# Nanobody variants against a Micromonosporaceae thioredoxin

The target is a thiol-disulfide isomerase/thioredoxin from Micromonosporaceae, and the sequence used may be a single domain of the protein.

Target sequence: MADSVVGEGLDRALLERLGVEPGRVTLLQFSTAFCAPCRAVRRISAEVAALLPEVRHVEVDAESHLDEVRALEIGRTPTLLILDAGGRVTRRATGVPTKPQLIAALAGLLAA

Starting nanobody (VHH): EVQLVESGGGLVQAGGSLRLSCVASGIILSKGLMAWYRQPPGNERDWVATIVGGEIYYADSVKGRFTVSRDNAKNTLYLQMNSLEPEDTATYYCWDSRYKIWGQGTLVTVSS

A model of the two together, with the target as the first chain:
């Protein structure tokens, strides 16, 4: 299953506009209003971030960030990007990941 | 001198069981994420299981056959491996997220 996206680091100005801080692993979530699956991703991501102090959850309103959405090729919400400490996208998931999938991805990233 | 030392590996026939131990020294067993990984011969290291916040998560390939437990009094993390298959042949490692350390590994060989 090709469920990850590996790419170059994102533009630092773009990351700043999205509220992403360098130096930490980030769960970067794109959401819209009135989105039940987005609420599920928010809950799961917040729970995981609470367990792992090296991980931060950042949620972005896609409708307020259309330029960034286009730049990152976000085609649907929810979309969750996992960024390493350098700001590189290591994984992209649409829909609602399971908590075990998220833990597995983060464990591998933190162990590298 | 923080260390993790794995033990309990060996040669076992398919269908058999082994219990691996990961003894922590120089630290109190972490409240952070601890994990078991394995590296099959000639392959990359694969995630096996994670314990974090009192919850335990397993890779799909081992779910139902492997069980993680922790004995805080002995400062030890365990991996009980049942119904072993030749595909489980690997060097098994434990990892601690807070100290970012690996053990040296213990070899498990499952013969058909």
């Amino acid at each position: 299953m090709a469920d990850s996206v590996v790419g170059e680091g994102l533009d630092r100005a773009l990351l700043e506009r999205l509220g992403v801080e360098p130096g930490r692993v980030t769960l970067l979530q794109f959401s819209t209003a009135f989105c039940a699956p987005c609420r599920a991703v928010r809950r799961i991501s917040a729970e995981v971030a609470a367990l792992l102090p090296e991980v931060r959850h950042v949620e972005v309103d896609a409708e307020s960030h259309l330029d960034e959405v286009r730049a990152l090729e976000i085609g649907r919400t929810p979309t969750l990007l996992i960024l390493d400490a350098g700001g590189r996208v290591t994984r992209r998931a649409t829909g609602v990941p399971t908590k075990p999938q998220l833990i597995a991805a983060l464990a591998g990233l933190l162990a590298a | 001198e923080v260390q993790l030392v794995e033990s309990g590996g060996g040669l076992v026939q398919a269908g058999g069981s082994l219990r691996l131990s990961c003894v922590a020294s120089g630290i109190i067993l972490s409240k952070g994420l601890m994990a078991w990984y394995r590296q099959p011969p000639g392959n990359e290291r694969d995630w096996v299981a994670t314990i974090v916040g009192g919850e335990i998560y397993y890779a799909d390939s081992v779910k139902g056959r492997f069980t993680v437990s922790r004995d805080n009094a002995k400062n030890t993390l365990y991996l009980q491996m049942n119904s072993l298959e030749p595909e489980d042949t690997a060097t098994y490692y434990c990892w601690d997220s807070r100290y970012k350390i690996w053990g040296q590994g213990t070899l498990v060989t499952v013969s058909s």

The site examined here spans two stretches of the target. One holds the helical A50 and L51 and the loop residues L52 and E54. The other runs along a helix through K99, P100, I103, A104, A107 and L110, ending in a tail of A111 and A112. Apart from E54 and K99, these side chains are nonpolar.

All structures and effects on binding described here are computed, and none is measured. Residues are numbered sequentially along each chain, without an antibody numbering scheme. Each variant is built on and compared with the working design, the best so far. At first this is the starting nanobody, which the model cannot place reliably on the target.

## Y57F

Replacing Y57 in the binder's CDR2 with phenylalanine leaves predicted binding about the same. The ring loses only its hydroxyl, and the binder has no dependable pose with or without it. The replacement is not carried forward.

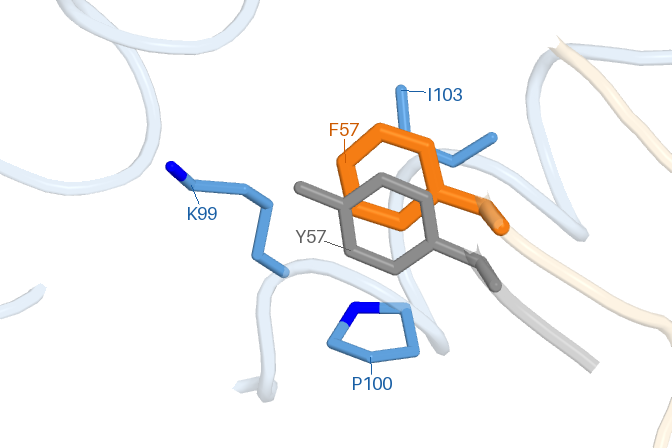
Y57F is shown with target K99, P100 and I103, with the old side chain in gray, the new one in orange and the target's residues in blue. These views use one predicted model apiece and draw its polar contacts as dashes; only those that persist from model to model count as bonds in the text.

## L33Q, E55Q, W95Y and S97D

This variant, with L33Q in CDR1, E55Q in CDR2, and W95Y and S97D in CDR3, scores below the working design. Neither has a reliable pose, so contacts cannot explain the drop. The set is more polar at binder positions 33, 95 and 97, which may suit a nonpolar site poorly, but no single replacement can be blamed. All are discarded.

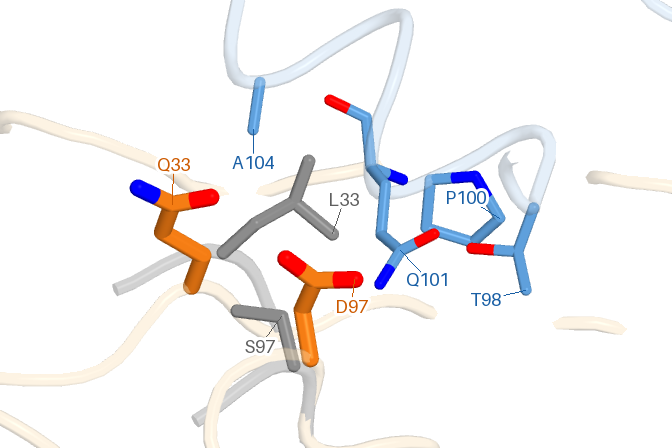
L33Q and S97D are shown near target T98, P100, Q101 and A104, with the old binder laid onto the new pose.

## L33W

Tryptophan in place of L33 in CDR1 is predicted to strengthen binding. The binder now takes up a defined position, with W33 resting against target L52 and L110. These leucines belong to different stretches of the site, and the broad indole ring probably bridges them better than a leucine can. L33W enters the working design.

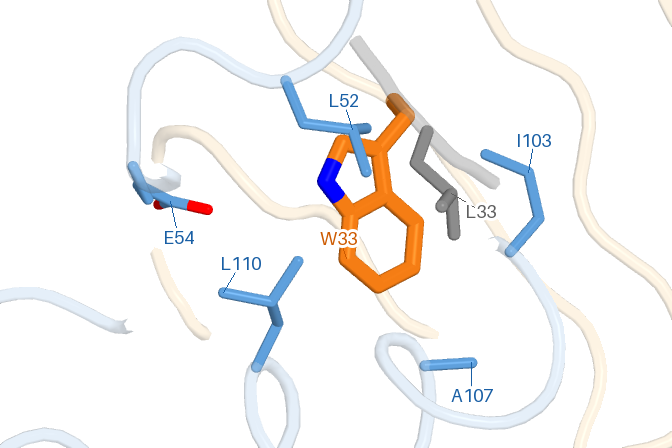
L33W is shown with target L52, E54, I103, A107 and L110.

## Y99H

With Y99H in CDR3, the modelled interaction is essentially unchanged. Neither the tyrosine nor the smaller histidine keeps a consistent contact with the target. The working design retains Y99.

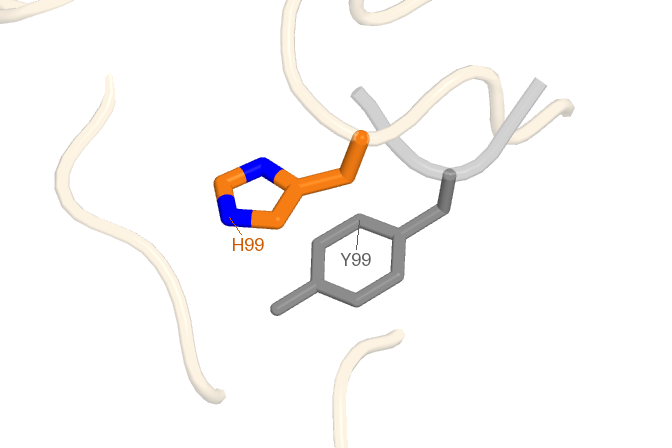
Y99H is shown on the binder, with no target residue close enough to draw.

## K100T

The CDR3 replacement K100T is expected to hurt. Binder K100 forms a salt bridge with target E54, whereas the threonine variant has no settled pose. Threonine is short and neutral, so loss of the charge pair is a plausible cause. K100 stays.

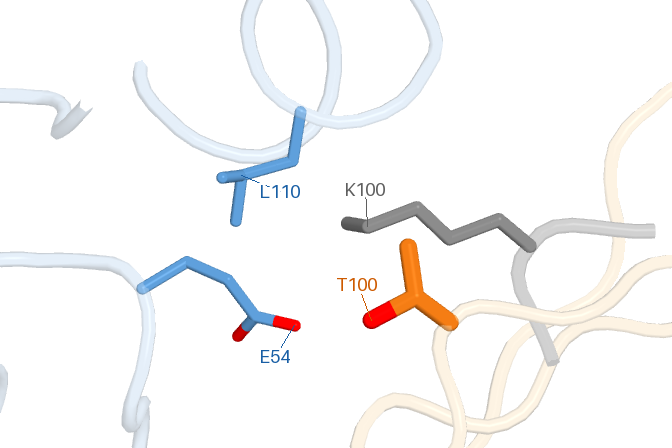
K100T is shown with target E54 and L110.

## W33Y, V52T, W95R and S97T

The modelled interaction gets weaker when W33Y in CDR1 and V52T in CDR2 are combined with W95R and S97T in CDR3. In the working design, binder W33 lies against target L52 and L110, V52 against target L51, and W95 against target L110 and A111. Binder S97 only grazes target E54.

The variant can no longer be placed with confidence. It puts hydroxyls and a charge where nonpolar surfaces meet, which probably disrupts packing, though the individual effects cannot be separated. None of the replacements is kept.

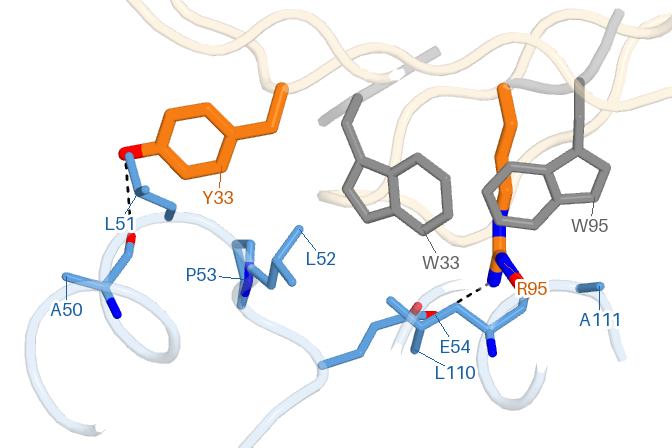
W33Y and W95R are shown with target A50, L51, L52, P53, E54, L110 and A111.

## V52I, Y57F and S97L

Together, V52I and Y57F in CDR2 and S97L in CDR3 are expected to help. Binder I52 keeps the valine's contact with target L51 and also reaches L52. F57 lies against target P100 and I103, as the tyrosine does, and adds K99. L97 exchanges the serine's glancing contact with target E54 for packing against L52 and L110.

Each replacement makes its position more hydrophobic, and better coverage of the nonpolar surface is the likely benefit. The gain belongs to the set, since Y57F has been tested alone only in a binder without a stable pose. All three join the working design.

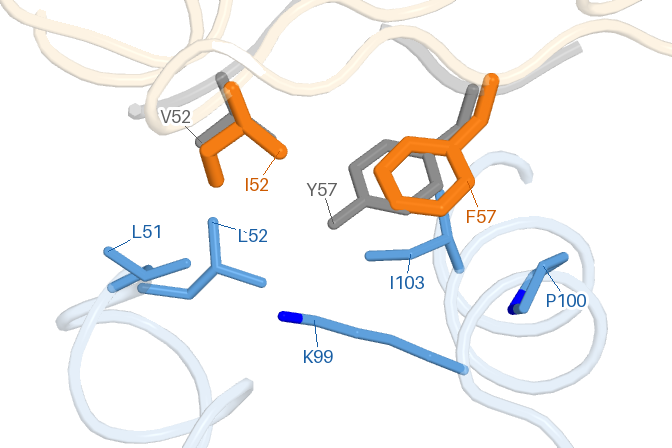
Y57F and V52I are shown with target L51, L52, K99, P100 and I103.

## K100L

Leucine at position 100 in CDR3 is predicted to weaken binding sharply. The lysine both lies against target E54 and pairs with its charge, and without it the pose becomes uncertain. Leucine offers hydrocarbon surface but no partner for a carboxylate. Taken with K100T, this suggests that the position benefits from positive charge. The lysine is retained.

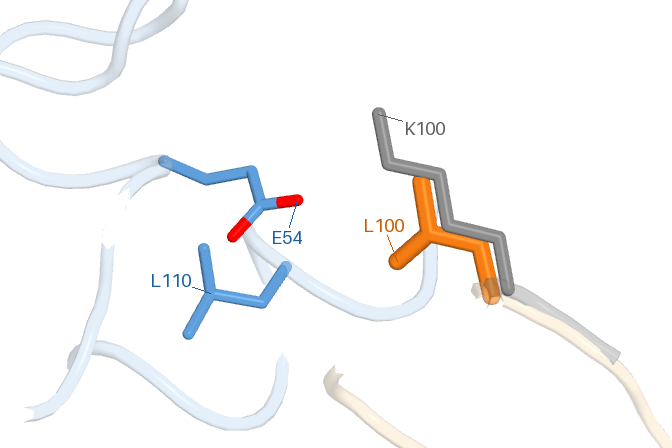
K100L is shown with target E54 and L110, with the variant laid onto the earlier design's pose.

## W33I

The CDR1 variant W33I scores far below the working design. Binder W33 now touches target L52, I103 and L110, and with isoleucine there the model finds no dependable placement. Like the starting leucine, isoleucine is hydrophobic but probably too small to span these residues. It is not adopted.

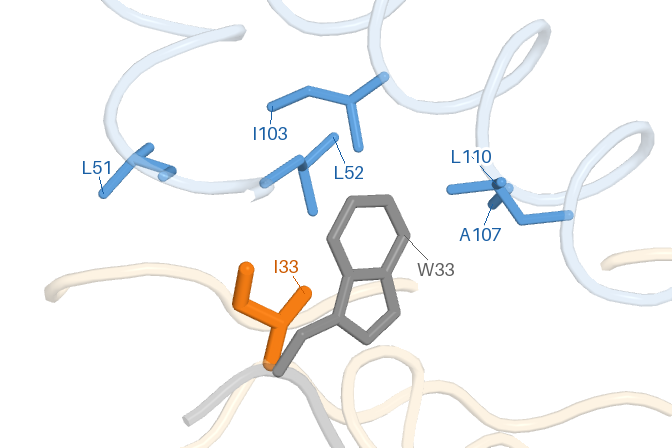
W33I is shown with target L51, L52, I103, A107 and L110.

## W33Y

The modelled interaction becomes much weaker with W33Y alone in CDR1. The defined pose, with the indole against target L52, I103 and L110, is lost. Tyrosine is aromatic, but its ring is smaller and would bring a hydroxyl into nonpolar surroundings. The working design keeps W33.

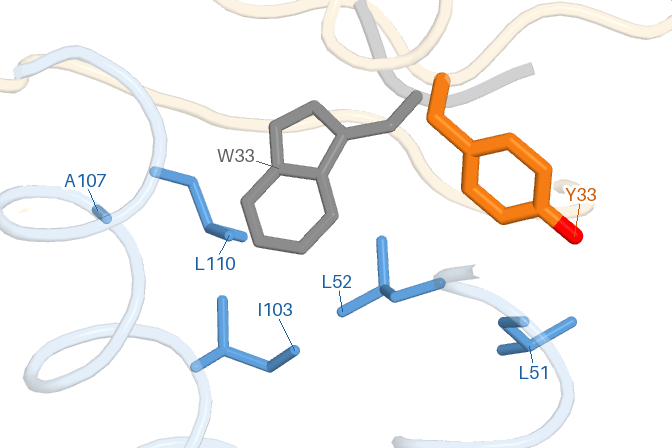
W33Y is shown with target L51, L52, I103, A107 and L110, with the variant laid onto the earlier design's pose.

## W33F

Phenylalanine at the same CDR1 position is expected to hurt badly. Again, packing on target L52, I103 and L110 gives way to an unresolved pose. Phenylalanine has no hydroxyl, so that group cannot be the common problem. The comparisons at this position point instead to the size and shape of tryptophan's fused rings, and W33 stays.

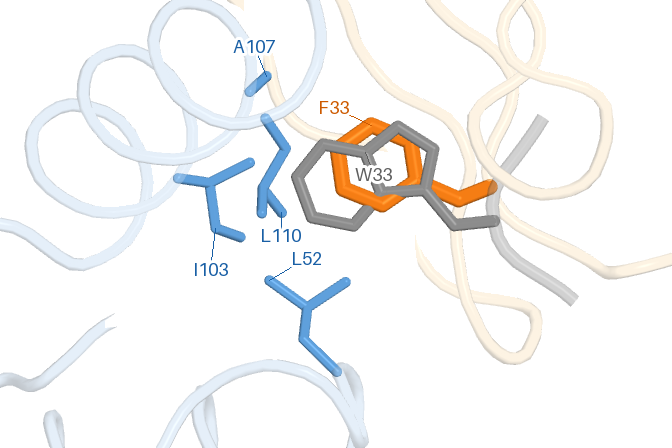
W33F is shown with target L52, I103, A107 and L110.

## W95Y

A large loss in predicted binding follows W95Y in CDR3. Binder W95 rests on target L110 and A111, where the helix gives way to the tail, while the tyrosine variant lacks a reliable pose. The smaller, more polar ring probably covers this surface less well. The replacement is discarded.

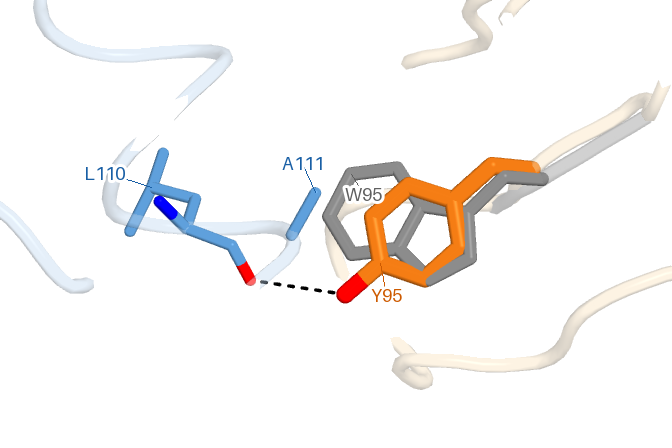
W95Y is shown with target L110 and A111.

## Y99H in the current background

Tested again, now with I52, F57 and L97 present, the CDR3 replacement Y99H scores above the working design. Neither residue at position 99 touches the target consistently, and binder L97 loses its contact with target L52, so the contacts do not explain the gain. The contrast with the earlier test suggests that the effect depends on the surrounding sequence. H99 is carried forward.

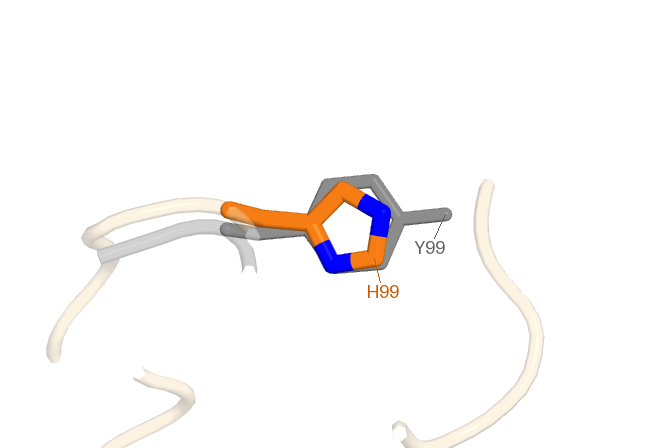
Y99H is shown in this background, with no target residue near enough to draw.

## K100R

Arginine at CDR3 position 100 makes little difference to predicted binding. In the current working design, K100 only brushes target E54, and R100 makes similarly faint contact with E54, L110 and A112. Unlike threonine and leucine, arginine preserves the positive charge, which may be why it is tolerated even without a firm salt bridge. The working design keeps K100.

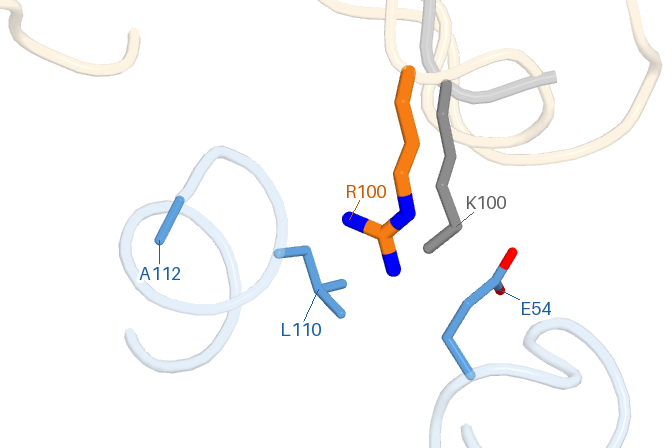
K100R is shown with target E54, L110 and A112.

## R98K

The modelled interaction gets stronger with R98K in CDR3. Both side chains are positive, and neither holds a lasting contact with the target. Nearby, however, binder W95 gains a hydrogen bond to the backbone of target L110. The lysine may act indirectly, by letting the loop settle differently. R98K enters the working design.

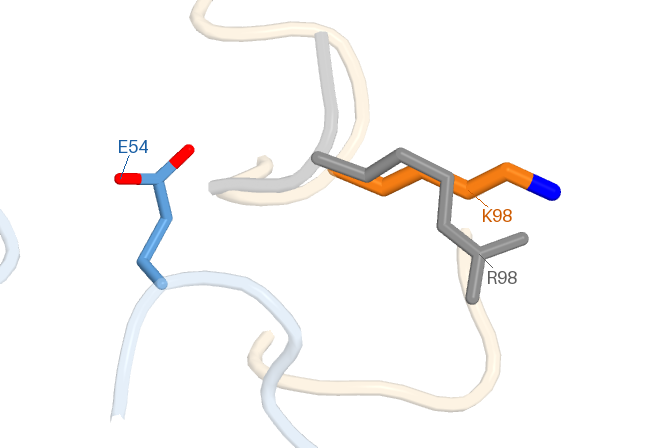
R98K is shown with target E54.

## I28T, M34T, I52V and G53K

The combination of I28T and M34T in CDR1 with I52V and G53K in CDR2 is predicted to strengthen binding. Binder positions 28 and 34 make no persistent target contact before or after. The return to V52 preserves packing on target L51 but gives up L52. Where binder G53 barely reaches target L51, K53 lies against it and forms a hydrogen bond to the backbone of target A50.

Elsewhere, binder E55 and F57 gain contact with target L51, while W33 loses packing on target L106 and W95 on target L110. A closer fit of CDR2 around L51 may outweigh these losses, but no replacement can be credited individually. All four are kept.

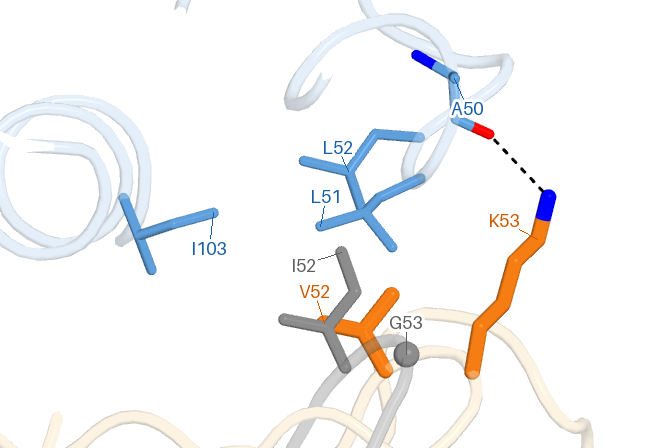
I52V and G53K are shown with target A50, L51, L52 and I103.

## The final design

This last variant is the best overall. It scores far above the starting nanobody, and its interface is predicted with confidence. It differs from the start by I28T, L33W, M34T, G53K, Y57F, S97L, R98K and Y99H.

Final sequence: EVQLVESGGGLVQAGGSLRLSCVASGITLSKGWTAWYRQPPGNERDWVATIVKGEIFYADSVKGRFTVSRDNAKNTLYLQMNSLEPEDTATYYCWDLKHKIWGQGTLVTVSS

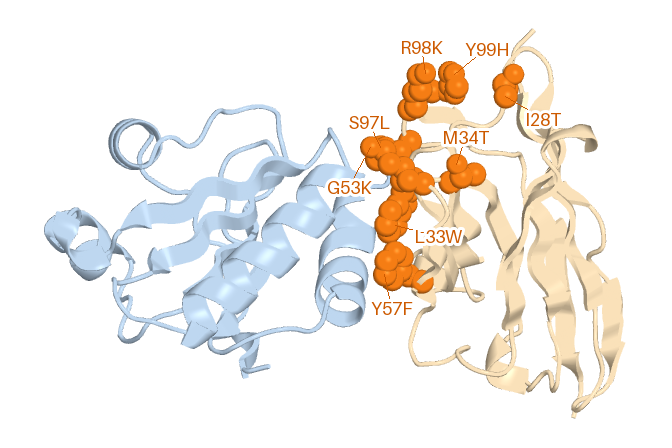
The final complex is shown with the target in pale blue, the binder in pale orange and the side chains that differ from the start as orange spheres.

## What this target wants from a binder

The predictions favor broad nonpolar coverage built around two binder tryptophans. W33 spans target L52, I103, A107 and L110. W95 covers target A111 and A112 and hydrogen-bonds to the L110 backbone. Beside them, binder L97 lies against target E54 and L110.

In CDR2, the favored arrangement surrounds target L51 with binder V52, K53, E55 and F57. K53 also bonds to the target A50 backbone, E55 forms a salt bridge with target K99, and the F57 ring extends over target K99, P100 and I103. Support for these residues comes from modelled contacts and grouped replacements, so their individual importance is less certain.

The framework contributes aromatic side chains that no variant tests. Binder W47 rests on target I103, A104 and A107, Y37 and W102 both meet target A111, and Y37 hydrogen-bonds to the target A107 backbone.

The models also favor lysine or arginine at binder position 100, near target E54, although it is not among the final design's steady contacts. K98 and H99 are preferred in this background without consistently touching the target. The changes to avoid, as predicted, are smaller side chains at position 33, even aromatic ones, tyrosine at position 95, neutral residues such as threonine or leucine at position 100, and sets of polar replacements across the nonpolar face.